# Editing a minibinder against bacterial DSBA oxidoreductase

Target, bacterial DSBA oxidoreductase: MIEEYSDFQCPACKQFYPTLKQILQEFPGQVKLVYNDFPLRTIHPNGAAAAEAGQCAFAQDAFWEYHDLLFQRQSVWSPELELDPIFTGYAVELGLDEATFSACLASDSTVASITEDEAEANQASVNSTPTIFVNGERMIGPSYDDLRAKVAEQLGQ

Starting minibinder: DFEEELQKRLGKTKKELYIIEENGIYYVGYNDKGKRSLFQLPAELYKKKDYEKAVKTIKKVLKQ

Structure prediction before any mutation:
Amino acid sequence: MIEEYSDFQCPACKQFYPTLKQILQEFPGQVKLVYNDFPLRTIHPNGAAAAEAGQCAFAQDAFWEYHDLLFQRQSVWSPELELDPIFTGYAVELGLDEATFSACLASDSTVASITEDEAEANQASVNSTPTIFVNGERMIGPSYDDLRAKVAEQLGQ
Amino acid sequence: DFEEELQKRLGKTKKELYIIEENGIYYVGYNDKGKRSLFQLPAELYKKKDYEKAVKTIKKVLKQ
């Protein structure tokens, strides 16, 4: 199992997520990735809003597709002040219900899930993103080669 | 529907378990009490509709 603590507004997280997808593809049916929100609130003013948008997509069974869009389009939404129209537009691109998604963004219904992930990150002494745990062993922004070797070792390969 | 049959055999709803297809690659999205999980399902199992092996693979990964 790989547990990830990540921030959608973090440039290093954007660069890292293709590595995680590549690891899943290298080991089909063998590796579970768990995503935890950890927006770096002091340096990334839009990270928490993006995490909330991800939770709104999760409510419509589309978290992973929305997760990929957020990273792929990070340069578009990251500098903006009015995020809700942009994030709702991404939901519409994925075929999600526009009114439900927009209402979700306007509510605080997702805040508890994000604060729970942040509490778990703090209990695990996570203070940077991306941070991952491979079967409980911490790795901070590992290379593909280092991550692949660790995963292969944990699978007895 | 392959996804619906997997959900039935695993006793999971669409909100708990769903399939994501991207360019011939099949992922399983899984919700475990609000935890968002992802893993790849071997494409062979999807293409051949091998429900028994697919269920066995998913159960193994979910035990992690």

Every structure and outcome here came from a model's prediction rather than an experiment.

## Step 1: K35H

For the K35H variant, the predicted interface was far weaker. Lys35, on the binder's third strand, had packed against target Val34, hydrogen-bonded to Asn36 and formed salt bridges with Asp117 and Glu120. With histidine, the binder could not be placed reliably. A shorter, mostly neutral side chain probably served that acidic patch poorly. The starting sequence remained the working design.

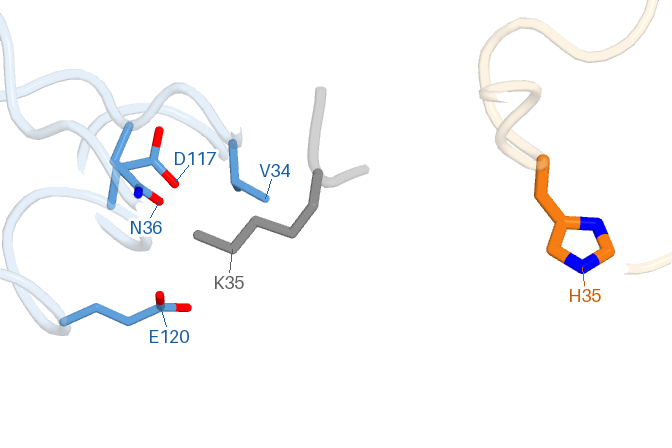
K35H laid onto the earlier pose, with the old side chain gray, the new one orange and target Val34, Asn36, Asp117 and Glu120 blue. Throughout, dashed lines are the polar contacts of just the one model drawn; a bond that most other predictions lack is treated as absent in the text.

## Step 2: I25N + S37E

The call for I25N + S37E was that predicted binding went up. On the second strand, Asn25 rested against target Gln25 as isoleucine had. On the third, Glu37 kept serine's packing on target Lys32 and backbone hydrogen bond to Trp64, while adding a salt bridge to Lys32 and contact with Val34. Binder Gln40 traded a hydrogen bond to target Gln25 for packing on Leu24. The new charge pair may have helped, though neither edit was tested alone. Both entered the working design.

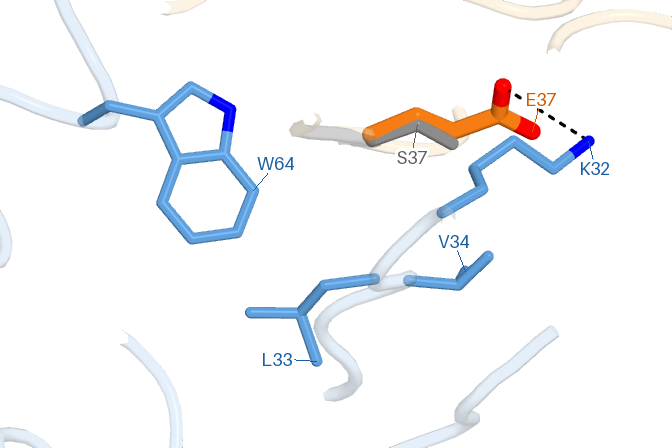
S37E beside target Lys32, Leu33, Val34 and Trp64.

## Step 3: L38I

Where L38I was made, predicted affinity was about preserved. This third-strand position kept its backbone pairing with target Leu33 and its contact with Trp64, while its other packing shifted from Leu24 to Leu33. The hydrophobic patch seemed to accept either isomer. The working design kept leucine.

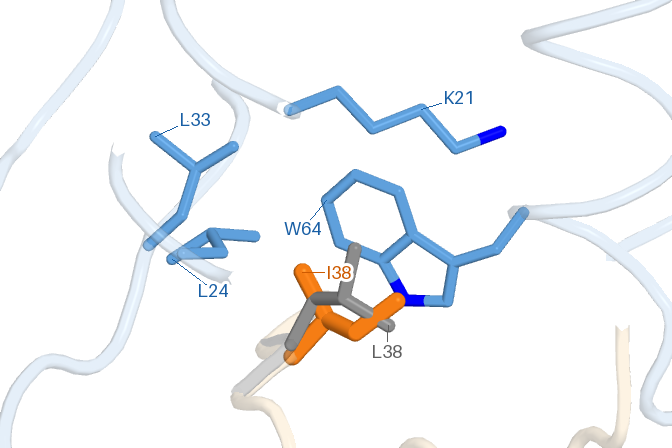
L38I among target Lys21, Leu24, Leu33 and Trp64.

## Step 4: F39Q

F39Q greatly weakened predicted binding, and no dependable complex emerged. Binder Phe39 had only grazed target Leu24, Val31 and Lys32, so its contacts did not explain the loss. The ring may have supported the binder's own fold, holding the third strand in place. The edit was dropped.

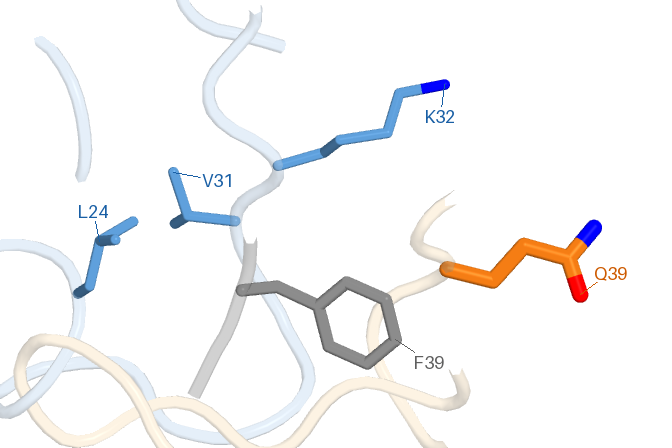
F39Q laid onto the earlier pose near target Leu24, Val31 and Lys32.

## Step 5: Q40L + P42I + V61K

With Q40L + P42I + V61K, the binder was predicted to bind much less readily. Binder Gln40 had packed on target Leu24, Gln25 and Pro28 and paired its backbone with Gly29. Binder Pro42, in the following loop, had touched target Pro28 and Gly29, and Val61, in the third helix, had touched Gly29 and Lys32. The variant had no reliable pose. Placing lysine near target Lys32 or losing proline's rigidity could have hurt. None of the edits was kept.

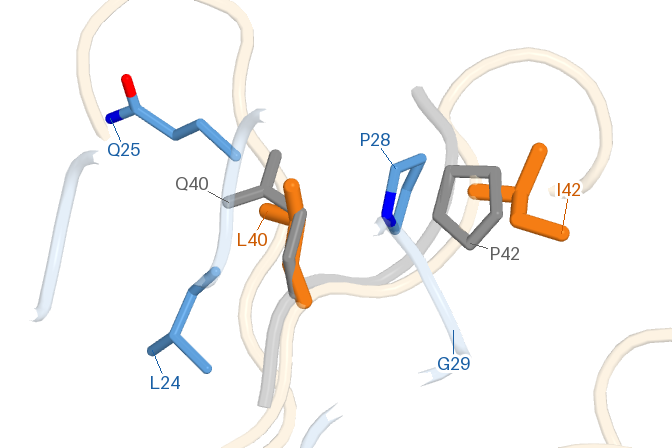
Q40L and P42I by target Leu24, Gln25, Pro28 and Gly29.

## Step 6: Y18R

For the Y18R variant, the modelled interface bound better. Tyr18, on the binder's first strand, had packed against target Asp61, which arginine barely reached in this model. Elsewhere, binder Phe39 settled against target Lys32. These contacts gave little explanation, but a positive charge plausibly suited the acidic surface around target Asp61 and Glu65. Arg18 joined the working design.

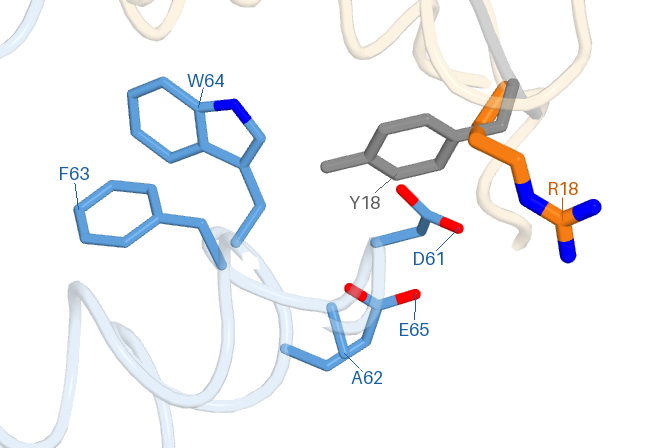
Y18R near target Asp61, Ala62, Phe63, Trp64 and Glu65.

## Step 7: E37D + L38F + L62E

The call for E37D + L38F + L62E was that predicted binding fell sharply. Binder Asp37 retained the salt bridge to target Lys32 but lost Val34. Binder Phe38 kept leucine's contacts and added packing on target Leu33. In the third helix, Glu62 lost leucine's backbone hydrogen bond to target Lys32, which binder Phe39 also stopped packing against. Such modest changes hardly accounted for the fall, although a charge replacing Leu62 might have unsettled the helix. The working design stood.

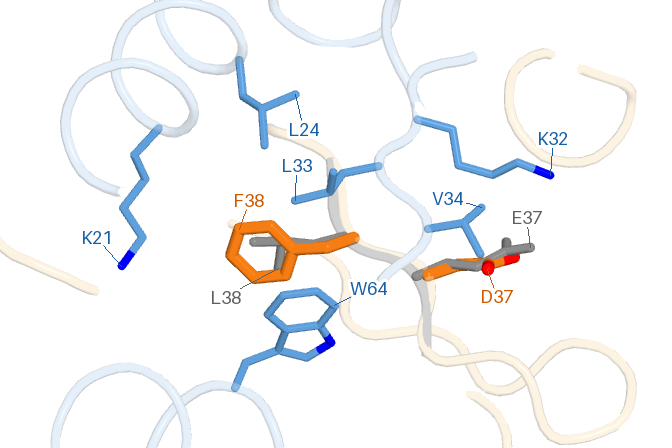
L38F and E37D with target Lys21, Leu24, Lys32, Leu33, Val34 and Trp64.

## Step 8: N31H + E37S + P42I

Where N31H + E37S + P42I was made, predicted affinity dropped steeply, leaving no trustworthy pose. The edits altered second-strand Asn31, which had packed on target Phe58, removed the charge facing target Lys32 and replaced the proline beside target Pro28. Serine at binder position 37 had been tolerated in the starting design, so suspicion fell more on the other edits. All were discarded.

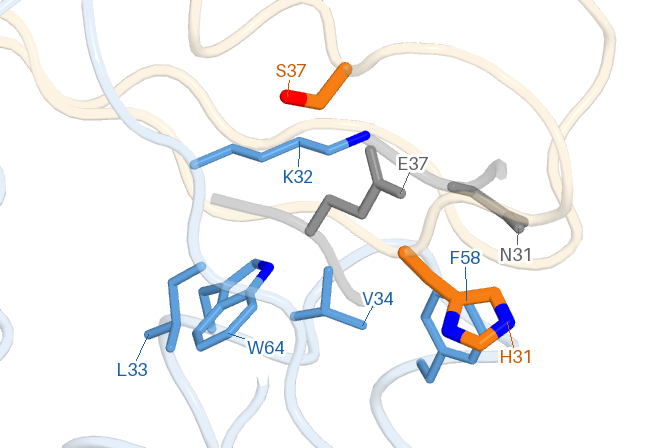
E37S and N31H laid onto the earlier pose by target Lys32, Leu33, Val34, Phe58 and Trp64.

## Step 9: E37W

E37W weakened predicted binding. Tryptophan spread over target Met1, Lys32, Leu33 and Val34, but gave up the salt bridge. Binder Pro42 and Thr57 also lost contact with target Gly29. The bulky ring may have nudged the neighboring interface out of place, so wider contact at one position brought no benefit. Glu37 stayed.

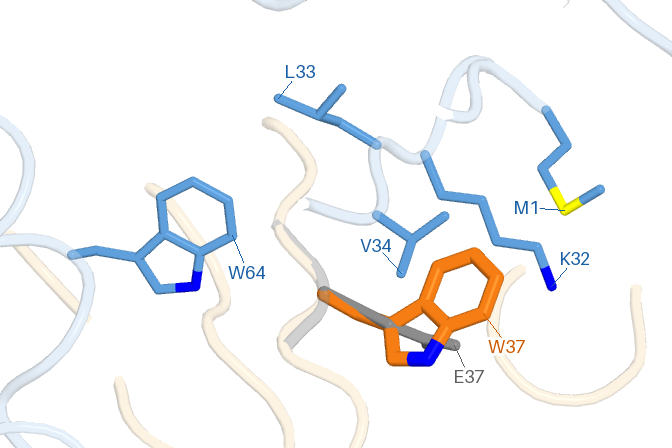
E37W against target Met1, Lys32, Leu33, Val34 and Trp64.

## Step 10: K15S + E52K

Carrying K15S + E52K, the binder was predicted to bind about as before. Binder Lys15, in a loop, had hydrogen-bonded to the backbone of target Ala59 and formed a salt bridge with Asp61, whereas serine only brushed Asp61. Position 52, in the third helix, had no lasting target contact either way. The lysine's interactions appeared dispensable, perhaps because they were exposed to water. Neither edit was adopted.

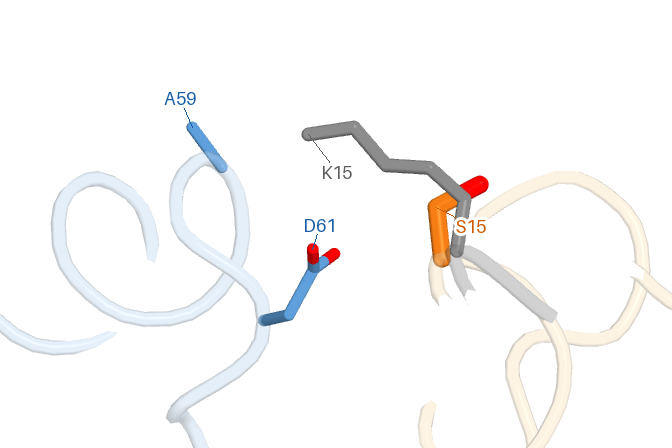
K15S near target Ala59 and Asp61.

## Step 11: Y27E + K35Y + V61W

For the Y27E + K35Y + V61W variant, predicted binding was far worse, and the binder's placement was uncertain. Second-strand Tyr27 had packed on target Lys21 and Leu24 and hydrogen-bonded to Gln25. The edits removed that ring, took away the charge facing target Asp117 and Glu120, and put a large side chain near target Gly29 and Lys32. Losing binder Lys35 could have sufficed, given step 1. The working design was unchanged.

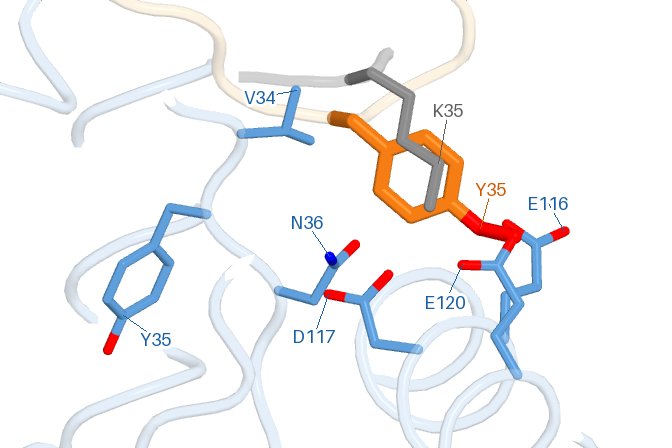
K35Y with target Val34, Tyr35, Asn36, Glu116, Asp117 and Glu120.

## Step 12: R36H + L62F + Q64Y

The call for R36H + L62F + Q64Y was that predicted binding went down. On the third strand, His36 kept the backbone pairing with target Tyr35 and the packing on Phe58, Phe63 and Trp64, but exchanged salt bridges to Asp37 and Asp117 for a hydrogen bond to Gln55. Binder Phe62 packed on target Lys32. At the binder's C-terminus, Gln64 had hydrogen-bonded to the backbones of target Met1, Gln30 and Lys32, while tyrosine made no stable contact. Losing that anchor was one plausible cause. The edits were set aside.

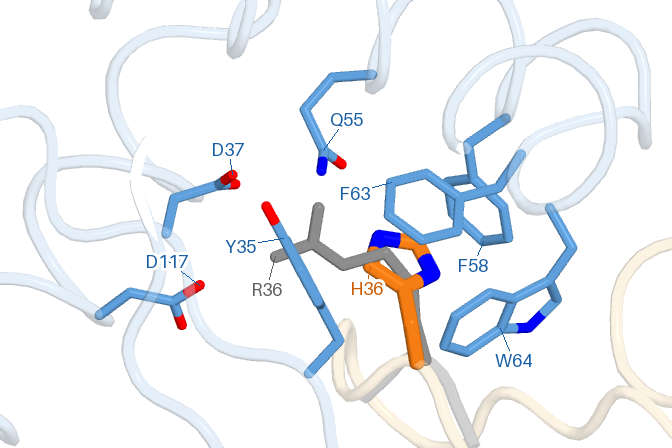
R36H among target Tyr35, Asp37, Gln55, Phe58, Phe63, Trp64 and Asp117.

## Step 13: K15R + R36I + L38S

Where K15R + R36I + L38S was made, predicted affinity fell a long way, with no convincing complex. Arg15 conserved the binder's charge near target Asp61, while Ile36 removed the charge facing target Asp37 and Asp117. Ser38 put a small polar group where leucine had covered target Lys21, Leu24 and Trp64. Uncovering that largely hydrophobic patch was a likely cost, though it was not isolated. Nothing was carried forward.

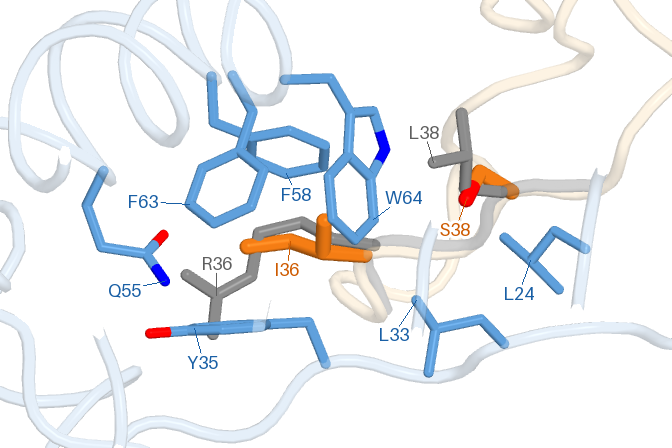
R36I and L38S with target Leu24, Leu33, Tyr35, Gln55, Phe58, Phe63 and Trp64.

## Step 14: N31D + F39R + Q64N

N31D + F39R + Q64N greatly weakened predicted binding, and the pose became unreliable. The edits charged the binder residue lying on target Phe58, replaced the ring beside target Lys32 with a like charge, and shortened the terminal side chain that had reached the target backbone. The result echoed step 4 in pointing to binder Phe39, without separating the effects. The working design held.

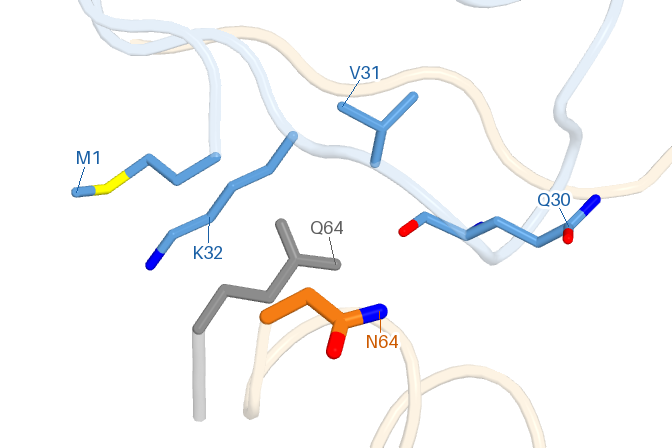
Q64N laid onto the earlier pose beside target Met1, Gln30, Val31 and Lys32.

## Step 15: Y27L + L38F + L41Q

With Y27L + L38F + L41Q, the binder was expected to bind far less readily and found no settled pose. Binder Leu27 lacked the ring and hydroxyl that had met target Lys21, Leu24 and Gln25, and Phe38 added bulk to the same patch. Loop residue Leu41 had scarcely touched target Pro28, so any cost there may have been internal to the binder. L38F had now featured in two large losses, though never alone. The edits were dropped.

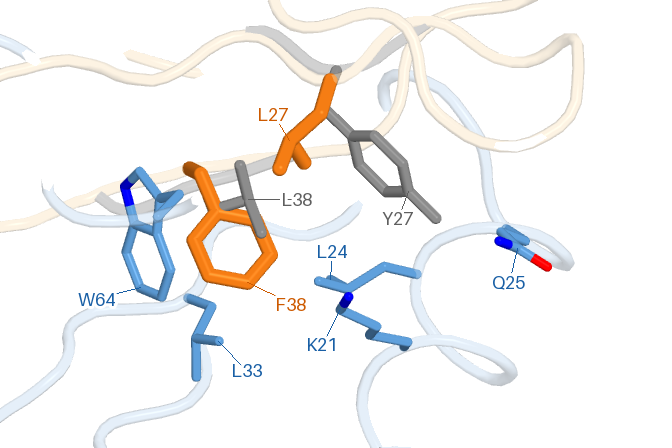
L38F and Y27L by target Lys21, Leu24, Gln25, Leu33 and Trp64.

## Step 16: K15S + I19V

For the K15S + I19V variant, predicted binding was essentially unchanged. Binder Ser15 again gave up lysine's bonds to target Ala59 and Asp61, and first-strand position 19 had no persistent target contact before or after. This strengthened the inference that Lys15 contributed little. The working design stayed as it was.

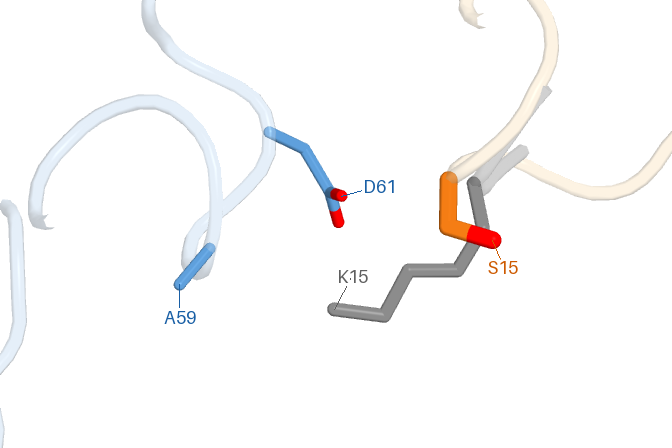
K15S beside target Ala59 and Asp61.

## Step 17: V28I + G29A + Q40A

The call for V28I + G29A + Q40A was that predicted binding rose. On the second strand, Ile28 made no steady target contact, and Ala29, like glycine, only skimmed target Trp64. Binder Ala40 kept glutamine's packing on target Leu24, Gln25 and Pro28 and its backbone pairing with target Gly29.

Around target Gln25, binder Tyr26 gained a backbone hydrogen bond and Tyr27 swapped its hydrogen bond for packing. A smaller residue at position 40 may have allowed a closer fit, or the other edits may have steadied the binder's sheet. All three entered the working design.

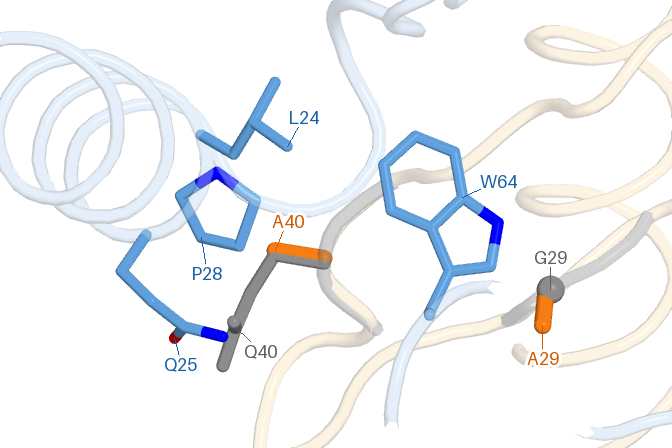
Q40A and G29A with target Leu24, Gln25, Pro28 and Trp64.

## Step 18: R36I + E37I + T57S

Where R36I + E37I + T57S was made, predicted affinity held about level. Binder Ile36 kept the backbone pairing with target Tyr35 and packed on Tyr35, Phe58, Phe63 and Trp64. Binder Ile37 still touched target Lys32, while Ser57, in the third helix, barely reached target Gly29.

The salt bridges from positions 36 and 37 vanished, and binder Lys35 lost its bonds to target Asn36 and Asp117 while keeping Glu120. Hydrophobic packing and isoleucine's preference for strands may have compensated. This also made R36I a less likely cause of the loss in step 13. The edits were not adopted.

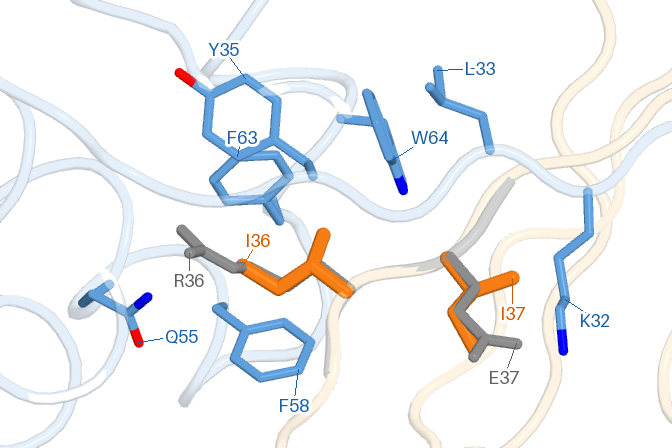
R36I and E37I among target Lys32, Leu33, Tyr35, Gln55, Phe58, Phe63 and Trp64.

## Step 19: R18E + E37D + A40K

R18E + E37D + A40K severely weakened predicted binding, and no credible pose remained. In the working design's model, binder Arg18 now hydrogen-bonded to the backbone of target Asp61 and formed a salt bridge with Glu65, so glutamate probably brought repulsion. Asp37 shortened the binder's reach toward target Lys32, and Lys40 placed a long, charged side chain against target Leu24 and Pro28. None was kept.

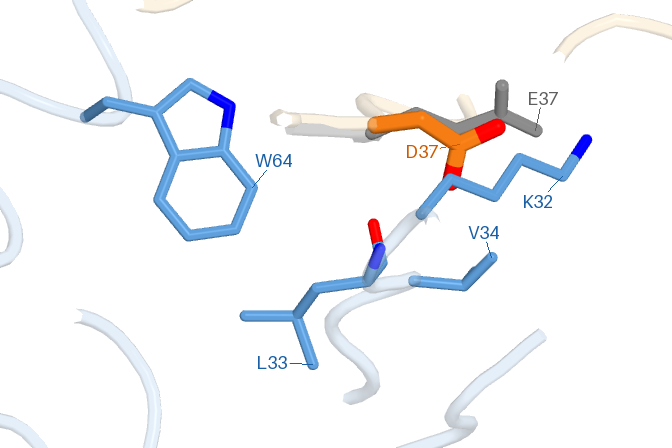
E37D laid onto the earlier pose near target Lys32, Leu33, Val34 and Trp64.

## The resulting design

The best design came from step 17 and carried Y18R + I25N + V28I + G29A + S37E + Q40A. It was predicted to bind far better than the start, with a confidently modelled interface.

Final sequence: DFEEELQKRLGKTKKELRIIEENGNYYIAYNDKGKRELFALPAELYKKKDYEKAVKTIKKVLKQ

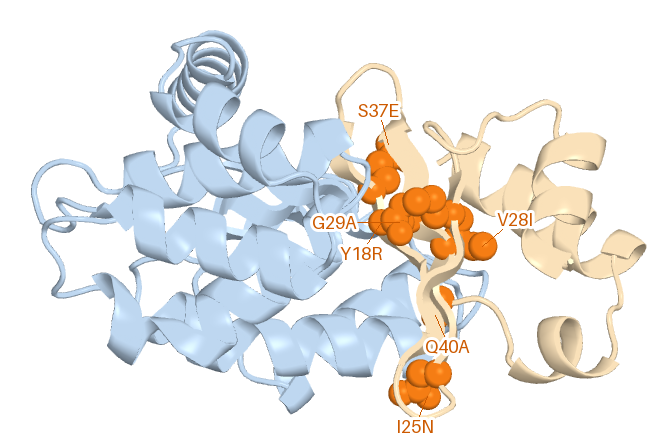
The whole final complex, with the target pale blue, the binder pale orange and side chains that differ from the start as orange spheres.

## What this target wanted from a binder

The predictions favored a third strand whose backbone, at binder positions 36, 38 and 40, paired with target Tyr35, Leu33 and Gly29. Along it, they favored lysine at 35 facing target Asp117 and Glu120, leucine or isoleucine at 38 against target Trp64, and phenylalanine at 39 despite its slight contact. Alanine fitted at 40, although its benefit was never isolated. Positions 36 and 37 accepted either arginine and glutamate or a pair of isoleucines, suggesting that backbone pairing and packing mattered more there than charge.

Around that strand, the predictions favored arginine at binder position 18 near target Asp61 and Glu65, whereas Lys15 appeared optional. Binder Tyr27, Asn31, Pro42, Val61, Leu62 and Gln64 seemed worth retaining, though they were only changed alongside other residues.

The clearest things to avoid were histidine at binder position 35, tryptophan at 37 and glutamine at 39. On evidence from combined edits only, the predictions also disfavored an acid at 18, aspartate at 37, serine or phenylalanine at 38, and leucine or lysine at 40.